The target was a bacterial HicB family antitoxin from a type II toxin-antitoxin system, and the binder was an antibody Fv.

Target sequence: MLTYKAMYKYFDDGIHAEVLDFPGVISCGANLDEARKMLASALVDMAETNLLHGEPLPIPDPNITDSEADLEELIII

Starting design: VH: EVQLVQSGAEVKKPGSSVKVSCKASGGTFSDYSISWVRQAPGQGLEWMGGIMPIVDMTNYAQKFQGRVTITADESTSTAYMELSSLRSEDTAVYYCARGRHFEPLYLESWGQGTLVTVSS VL: NFMLTQPHSVSESPGKTVTISCTRSSGSIGNYDVYWYQQRPGSAPTTVIYHDNYRPSGVPDRFSGSIDSSSNSASLTISGLKTEDEADYYCQSSERWTLELVFGGGTKLTVL

Structure prediction before any mutation:
């Protein structure tokens, strides 16, 4: 079980979502519940893609943060 | 395997509109994002916008905001791109391309392209 | 709002290696995946690299992708060049917030 850091940034027409310590895991949603669900799916898919190509998963960085984030929370794979 | 089949070539007059269809077969349609990319003769690829049906979101390139409308009909597994107020500069091949709903940035599969010619 | 800059053309002999660069004008290229597409004349593009350096099934391992954070660029490297590699090549990345897709201007590869 690996724990990464999700970030969300709110816009008038939706929510941007990223996993800060897993570059390339990005998603969006019309609301926070959708953005969370889409990001979790993207995280699982990217991790599976790494493993299929024999690449290690990024090492989690529990201290990572981004001042642009409106919300940061842990996301578990 | 998902295949994307687009509607046929069109000849349009300036000031009119065109609506290009992109029918997906194979897989579950709601699992896709569909992007529209055009290419003028001798020029590069230009992203116009996309749709993510599962979250009912559309996203448009700023250059095309206000002229392009992208829609999807899940019952027929078909995406549409409508470009209005056509000009000669809109003469191009228009591609649809699919990504996964959680990877809308990756254009995994491409349609065959639809030539739209705008001439008087 | 950023641009991806590619050389207009590159050429090299069969059997040799070519590298096509893709430089991002703003924002760190390492924050977003880079994709590479091949387009032969008269055909739709096809993907040769996704997620910076992965190959789709069916793409030969002589195609490779890389990222150089210090120059803020991505590269497509094609070794063992074959005449069928003659095509236009486009890199692609995205705006961070809008997720607007941005293509490089394209590179015409000639195999002499």
């Amino acid at each position: 079980m690996l724990t990464y850091k999700a970030m969300y940034k709110y816009f008038d027409d939706g929510i941007h979502a990223e996993v800060l310590d897993f570059p390339g895991v990005i998603s969006c949603g019309a609301n926070l519940d959708e953005a969370r669900k889409m990001l979790a799916s993207a995280l699982v898919d990217m991790a599976e893609t790494n493993l299929l190509h024999g690449e290690p998963l990024p090492i989690p960085d529990p201290n990572i943060t981004d001042s642009e984030a409106d919300l940061e929370e842990l996301i578990i794979i | 395997e998902v295949q994307l089949v687009q509607s046929g070539a069109e000849v349009k007059k300036p000031g009119s509109s065109v609506k290009v269809s992109c029918k997906a077969s194979g897989g579950t349609f709601s699992d896709y994002s569909i992007s529209w990319v055009r290419q003028a003769p001798g020029q590069g690829l230009e992203w116009m916008g996309g749709i993510m049906p599962i979250v009912d979101m559309t996203n448009y390139a700023q250059k095309f905001q206000g002229r392009v409308t992208i829609t999807a009909d899940e019952s027929t597994s078909t995406a549409y791109m409508e470009l209005s107020s056509l000009r000669s500069e809109d003469t191009a091949v228009y591609y649809c391309a699919r990504g996964r709903h959680f990877e809308p940035l990756y254009l995994e599969s491409w349609g065959q392209g639809t030539l739209v010619t705008v001439s008087s | 709002n950023f641009m991806l800059t590619q050389p207009h053309s590159v050429s090299e002999s069969p059997g040799k290696t070519v590298t096509i660069s893709c430089t991002r004008s703003s924002g760190s290229i390492g924050n977003y995946d880079v994709y590479w597409y091949q387009q032969r004349p008269g055909s739709a593009p096809t993907t040769v690299i996704y997620h910076d350096n992965y190959r789709p099934s069916g793409v030969p391992d002589r195609f490779s992708g890389s990222i150089d954070s210090s120059s803020n660029s991505a590269s497509l490297t094609i070794s063992g060049l074959k005449t069928e590699d003659e095509a236009d090549y486009y890199c692609q990345s995205s705006e961070r917030w809008t997720l607007e897709l941005v293509f490089g201007g394209g590179t015409k590869l000639t195999v002499l």

The site combined a helical surface, running from Glu34 to His53, with strand residues such as His16, Glu18, Ile26 and Cys28 and the acidic loop residues Glu55, Asp66 and Glu68. Numbering is sequential along each chain; binder residues are marked VH or VL, and unmarked residues belong to the target. All structures and binding changes were computational predictions, not experimental observations. Each mutant was made from the current lead, initially the starting design.

The first mutant changed VL tryptophan 97 to histidine in CDR-L3, where the indole lay against Met7, Lys9, Phe11, His16 and Glu68. Benchmarked against the current lead, it ranked far lower for predicted binding. The complex could not be modelled reliably, which suggested that this design depended on the broad surface of the larger ring.

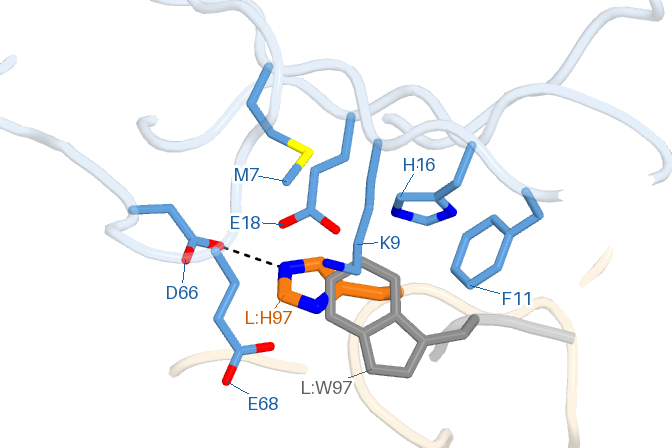
VL tryptophan 97 (gray) to histidine (orange), with target residues in blue, including Met7, Lys9, Phe11 and His16. These views use one predicted model apiece and draw its polar contacts as dashes; the text goes by what most predictions agree on, which may be fewer bonds.

The next combined VH phenylalanine 102 to leucine in CDR-H3 with VL leucine 99 to valine in CDR-L3. The phenylalanine had grazed Ile26, Met38 and Ser41, while VL Leu99 rested on Ile26. Predicted affinity fell sharply relative to the current lead. No dependable binding geometry emerged; both swaps removed hydrophobic bulk, but their effects could not be separated.

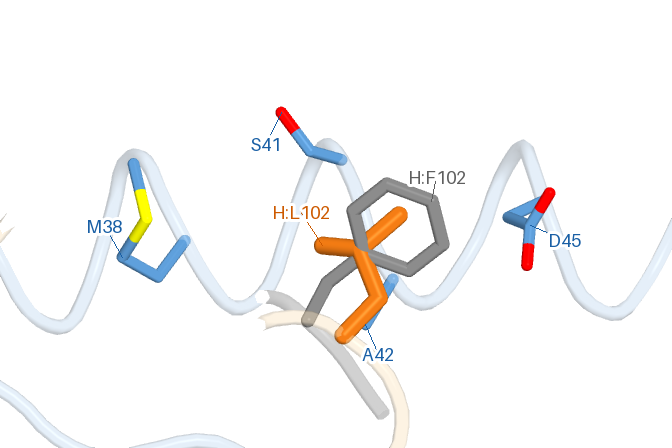
VH phenylalanine 102 to leucine, with Met38, Ser41, Ala42 and Asp45.

VL glycine 30 to arginine in CDR-L1 was paired with VL tyrosine 54 to phenylalanine in CDR-L2. The glycine had only brushed Pro23, whereas the tyrosine contacted Thr49, Asn50, His53 and Glu55 and hydrogen-bonded to Asn50. The mutant was predicted to bind about as strongly as the current lead and was not kept. The arginine found no stable partner, and the phenylalanine retained only a glancing contact with Glu55. The contacts did not explain why this loss was tolerated.

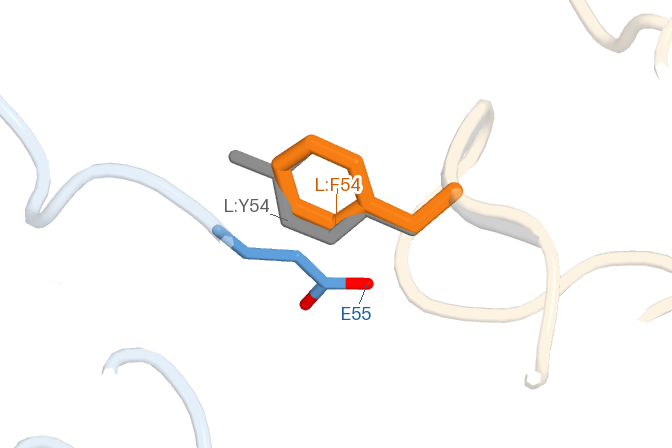
VL tyrosine 54 to phenylalanine near Glu55, with the old binder superimposed on the new pose.

In CDR-H2, VH valine 55 to isoleucine enlarged a side chain lying against Glu34 and Met38. The mutant ranked about level with the current lead for computed binding and was set aside. Isoleucine touched the same residues, so its extra carbon apparently added little here; elsewhere, VL Tyr54 lost its packing against Asn50.

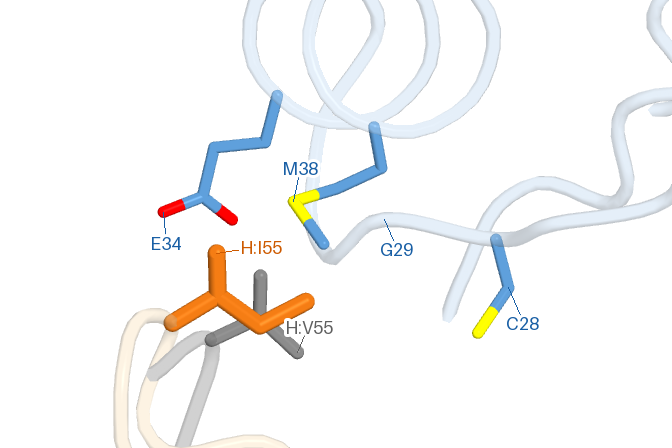
VH valine 55 to isoleucine, with Cys28, Gly29, Glu34 and Met38.

VL arginine 96 to serine altered a CDR-L3 residue that formed salt bridges with Glu18 and Asp66 and a backbone hydrogen bond to His16. With the current lead as reference, expected affinity decreased greatly. The binder could not be placed with confidence, plausibly because serine had neither the charge nor the reach to engage those carboxylates.

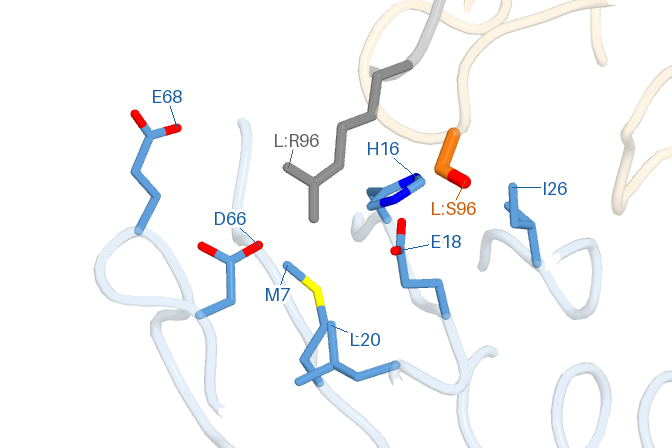
VL arginine 96 to serine, with His16, Glu18 and Asp66.

VL arginine 96 to asparagine replaced the same salt-bridging residue with a neutral amide. This mutant was modelled as binding far less strongly than the current lead. Its placement was also uncertain, suggesting that hydrogen-bonding capacity alone could not substitute for a long, positively charged side chain.

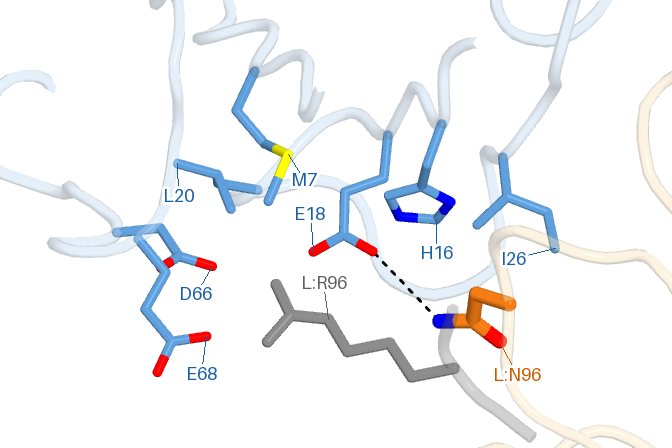
VL arginine 96 to asparagine, with His16, Glu18 and Asp66.

VH glutamate 108 to aspartate shortened a CDR-H3 residue that had no persistent contact with the target. Against the current lead, the mutant ranked lower for predicted binding. No reliable complex was obtained, and direct contacts offered no explanation, although an effect on loop conformation was possible.

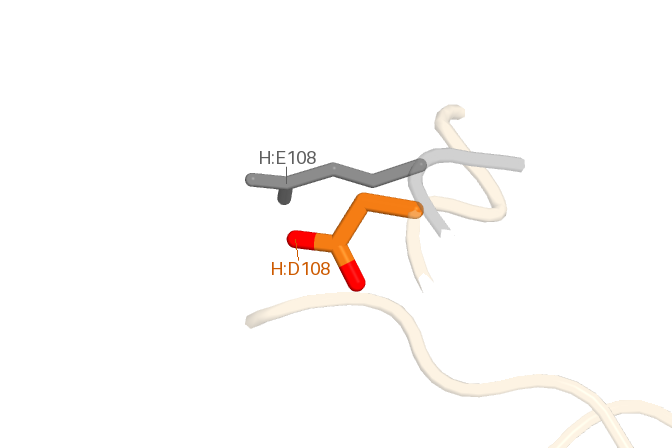
VH glutamate 108 to aspartate, with no target residue near enough to draw.

VH arginine 100 to serine, in CDR-H3, was combined with VL leucine 99 to valine. The arginine had formed a salt bridge with Asp45, and the leucine had contacted Ile26. Computed affinity dropped far below that of the current lead, and the binding geometry became uncertain. Loss of the charge pair was a plausible cause, but the valine, present in both this and an earlier poorly ranked mutant, could also have been responsible.

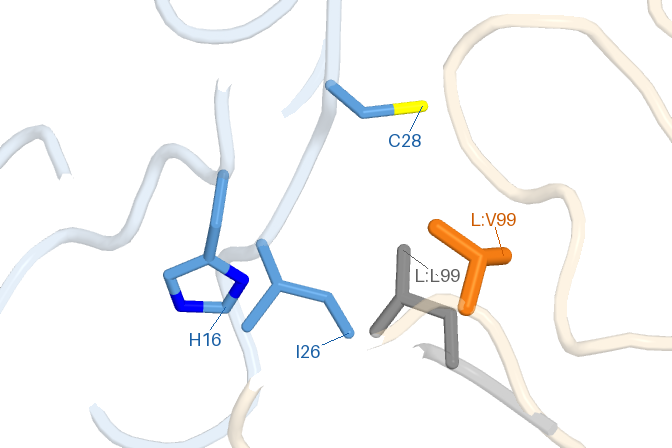
VL leucine 99 to valine, with His16, Ile26 and Cys28.

VL tyrosine 32 to phenylalanine removed a hydroxyl from a CDR-L1 residue with no lasting target contact. The mutant was predicted to bind more strongly than the current lead and replaced it. Phenylalanine made no lasting contact either, so the gain was presumably indirect.

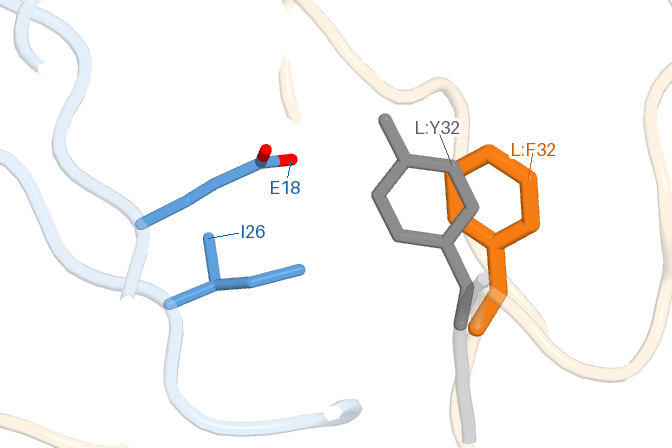
VL tyrosine 32 to phenylalanine, with Glu18 and Ile26.

On this background, VL tyrosine 54 to threonine replaced the ring that lay across Thr49, Asn50, His53 and Glu55 and hydrogen-bonded to Asn50. The mutant ranked below the current lead for modelled binding. Threonine only grazed Glu55 and was probably too short to cover the end of the helix. VH Met57 also lost contact with Gly29 and VH His101 with Met38, while VH Glu103 left the vicinity of Asp45 and met Met46.

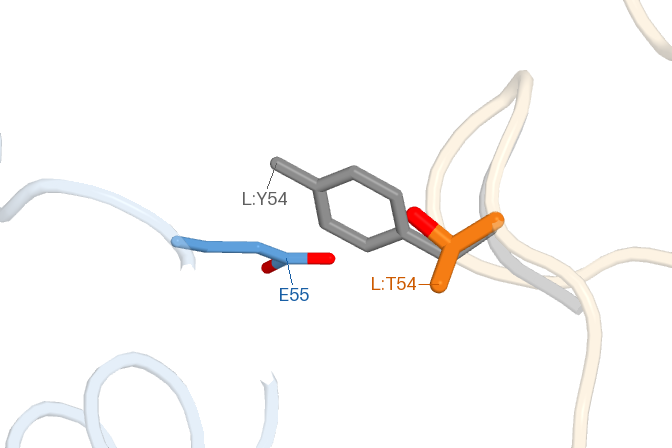
VL tyrosine 54 to threonine near Glu55, with the old binder superimposed on the new pose.

VL asparagine 53 to lysine changed a CDR-L2 residue that had not consistently reached the target. Predicted affinity increased, and the mutant became the current lead. The lysine lay against Glu55 and formed a salt bridge with it, suggesting that added length and positive charge had brought this acidic loop residue within reach.

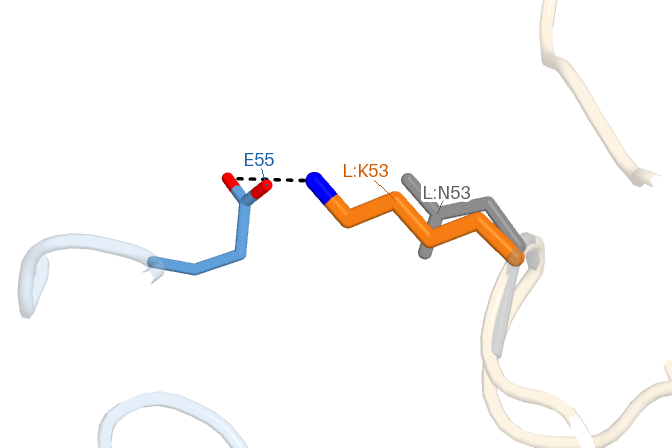
VL asparagine 53 to lysine, with Glu55.

VL tyrosine 50 to threonine altered a framework residue that rested on Thr49. The mutant was expected to bind about as strongly as the current lead, which was retained. Threonine lost the contact, but new packing of VH Leu105 on Ile26 and VL Tyr54 on Met46 may have compensated.

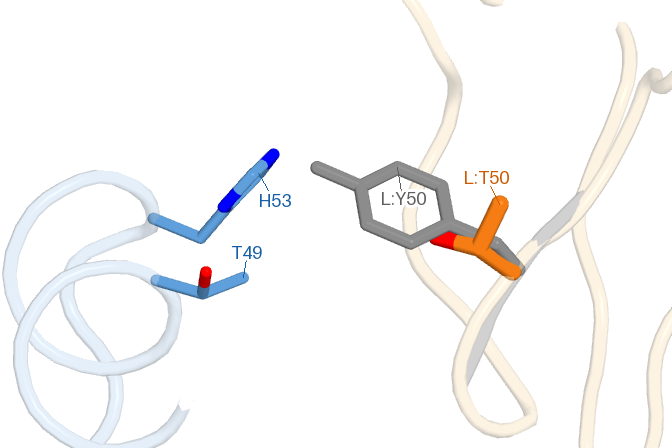
VL tyrosine 50 to threonine, with Thr49 and His53.

VL tyrosine 50 to leucine was then paired with VL tyrosine 54 to glycine. Both rings had touched Thr49, and VL Tyr54 had also contacted His53 and Glu55 and hydrogen-bonded to Asn50. Benchmarked against the current lead, the mutant ranked far lower for predicted binding. Neither new residue held a contact, and the binder shifted. VH Arg100 lost its salt bridge with Asp45 and VL His51 its contact with Met46, while VH Ile54 reached Met38 and VH Glu103 moved from Asp45 to Met46. Removing both rings probably left the helix too little support, although neither swap was tested alone.

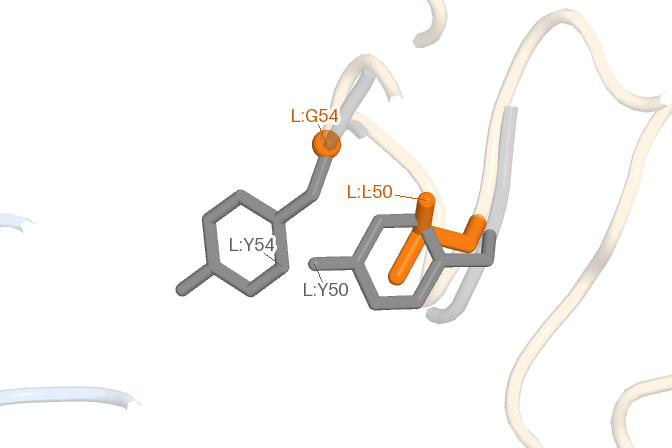
VL tyrosine 50 to leucine and VL tyrosine 54 to glycine, with the old binder superimposed on the new pose and no target residue near enough to draw.

VH phenylalanine 102 to histidine changed a ring that by now sat against Ser41, Ala42 and Asp45. Modelled affinity was roughly maintained, and the current lead stood. Histidine kept the same contacts, implying that this partly polar patch accepted a more polar ring without favoring it.

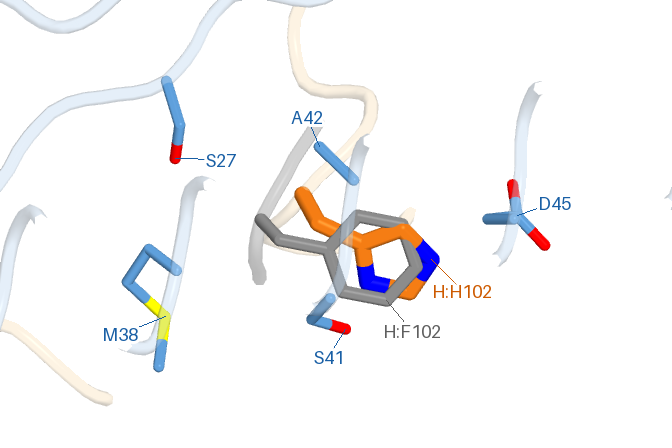
VH phenylalanine 102 to histidine, with Ser41, Ala42 and Asp45.

VH methionine 52 to lysine placed a charge at a CDR-H2 position in contact with Cys28. The mutant was predicted to bind about as well as the current lead and was not carried forward. Lysine still touched Cys28, its aliphatic stem perhaps standing in for methionine, and VH Pro104 gained a contact with Ser27.

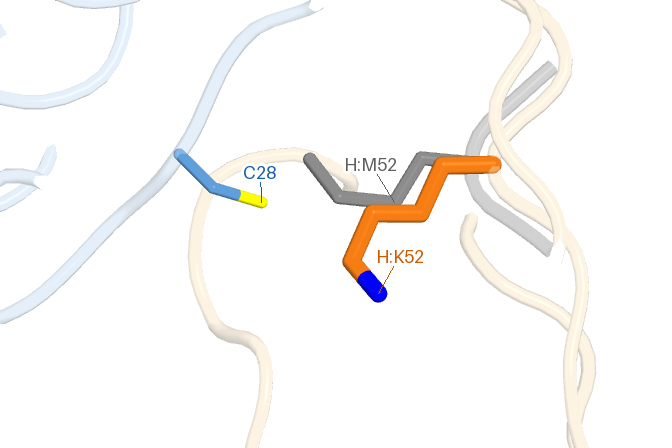
VH methionine 52 to lysine, with Cys28.

VH valine 55 to isoleucine was next combined with VH phenylalanine 102 to threonine. The valine had contacted Glu34 and Met38, and the phenylalanine Ser41, Ala42 and Asp45. The mutant ranked far above the current lead for predicted binding and took its place. Both new residues kept those contacts, with isoleucine also reaching Cys28 and threonine hydrogen-bonding to Asp45. VH Ile54 gained contact with Met38, while VH Met52 left Cys28. Because the isoleucine alone had been neutral earlier, the new hydrogen bond was a likely contributor, but the background had changed and threonine was never tested alone.

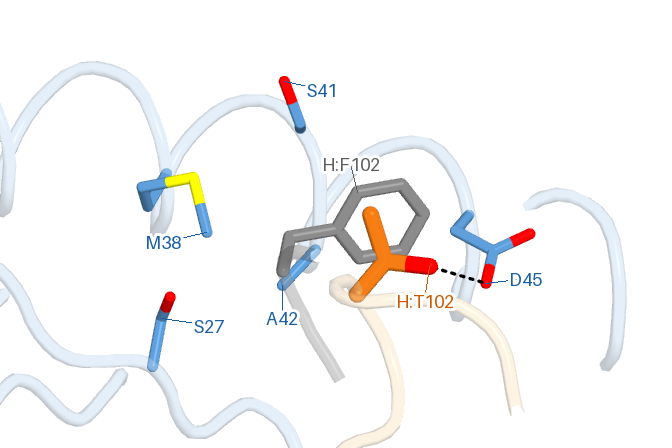
VH phenylalanine 102 to threonine, with Met38, Ser41, Ala42 and Asp45.

VL tryptophan 97 to histidine was repeated on this design, in which the indole still covered Met7, Lys9, Phe11, His16 and Glu68. Predicted affinity was about maintained, and the current lead was kept. Histidine lost Phe11 but held the other contacts, adding a hydrogen bond to Asp66 and a backbone hydrogen bond to His16. VL Arg96 lost its bonds to His16 and Glu18, while VH Met52 and VL Leu99 gained contact with Cys28. The contrast with the first mutant suggested that the intervening swaps had made the interface less dependent on the tryptophan.

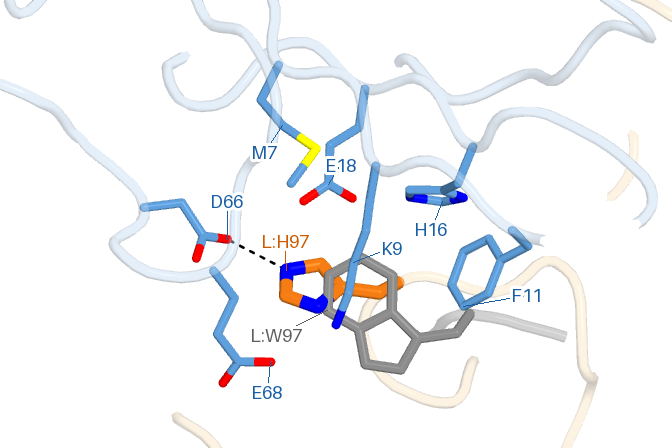
VL tryptophan 97 to histidine, with Met7, Lys9, Phe11, His16, Asp66 and Glu68.

The best design overall therefore carried VH Ile55, VH Thr102, VL Phe32 and VL Lys53. It ranked far above the starting design for predicted binding, and its interface was modelled with confidence.

Final design: VH: EVQLVQSGAEVKKPGSSVKVSCKASGGTFSDYSISWVRQAPGQGLEWMGGIMPIIDMTNYAQKFQGRVTITADESTSTAYMELSSLRSEDTAVYYCARGRHTEPLYLESWGQGTLVTVSS VL: NFMLTQPHSVSESPGKTVTISCTRSSGSIGNFDVYWYQQRPGSAPTTVIYHDKYRPSGVPDRFSGSIDSSSNSASLTISGLKTEDEADYYCQSSERWTLELVFGGGTKLTVL

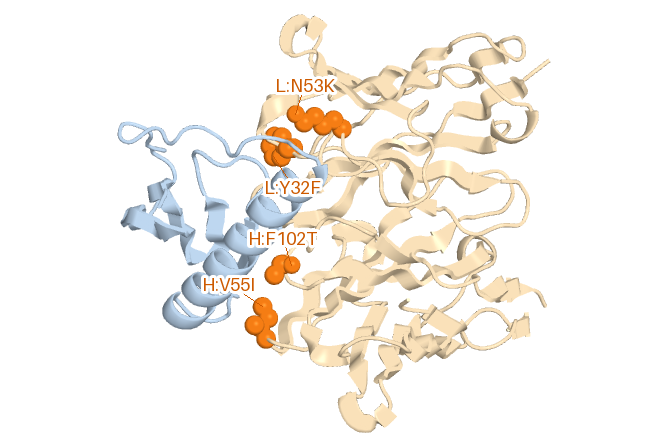
The final complex, with the target in pale blue, the binder in pale orange and the side chains that differ from the start as orange spheres.

Taken together, the predictions favored a binder that met this target's acidic residues with long, basic side chains: VL Arg96 at Glu18 and Asp66, VL Lys53 at Glu55 and, on less direct evidence, VH Arg100 at Asp45. They also favored aromatic residues at VL 97, where tryptophan covered the strands, and at VL 54, where tyrosine covered the end of the helix. The best-ranked combination in VH placed a branched hydrophobic residue at position 55, against Cys28 and Met38, and a small hydroxyl-bearing residue at position 102, beside Asp45. Phenylalanine was preferred to tyrosine at VL 32 for reasons the contacts did not reveal, while VH 52 tolerated lysine and VL 50 threonine.

The predictions disfavored short neutral residues at VL 96, small residues at VL 54, aspartate at VH 108, and both combinations that trimmed VL Leu99 beside Ile26. Histidine at VL 97 was tolerated only after the design had improved elsewhere, leaving tryptophan the safer choice.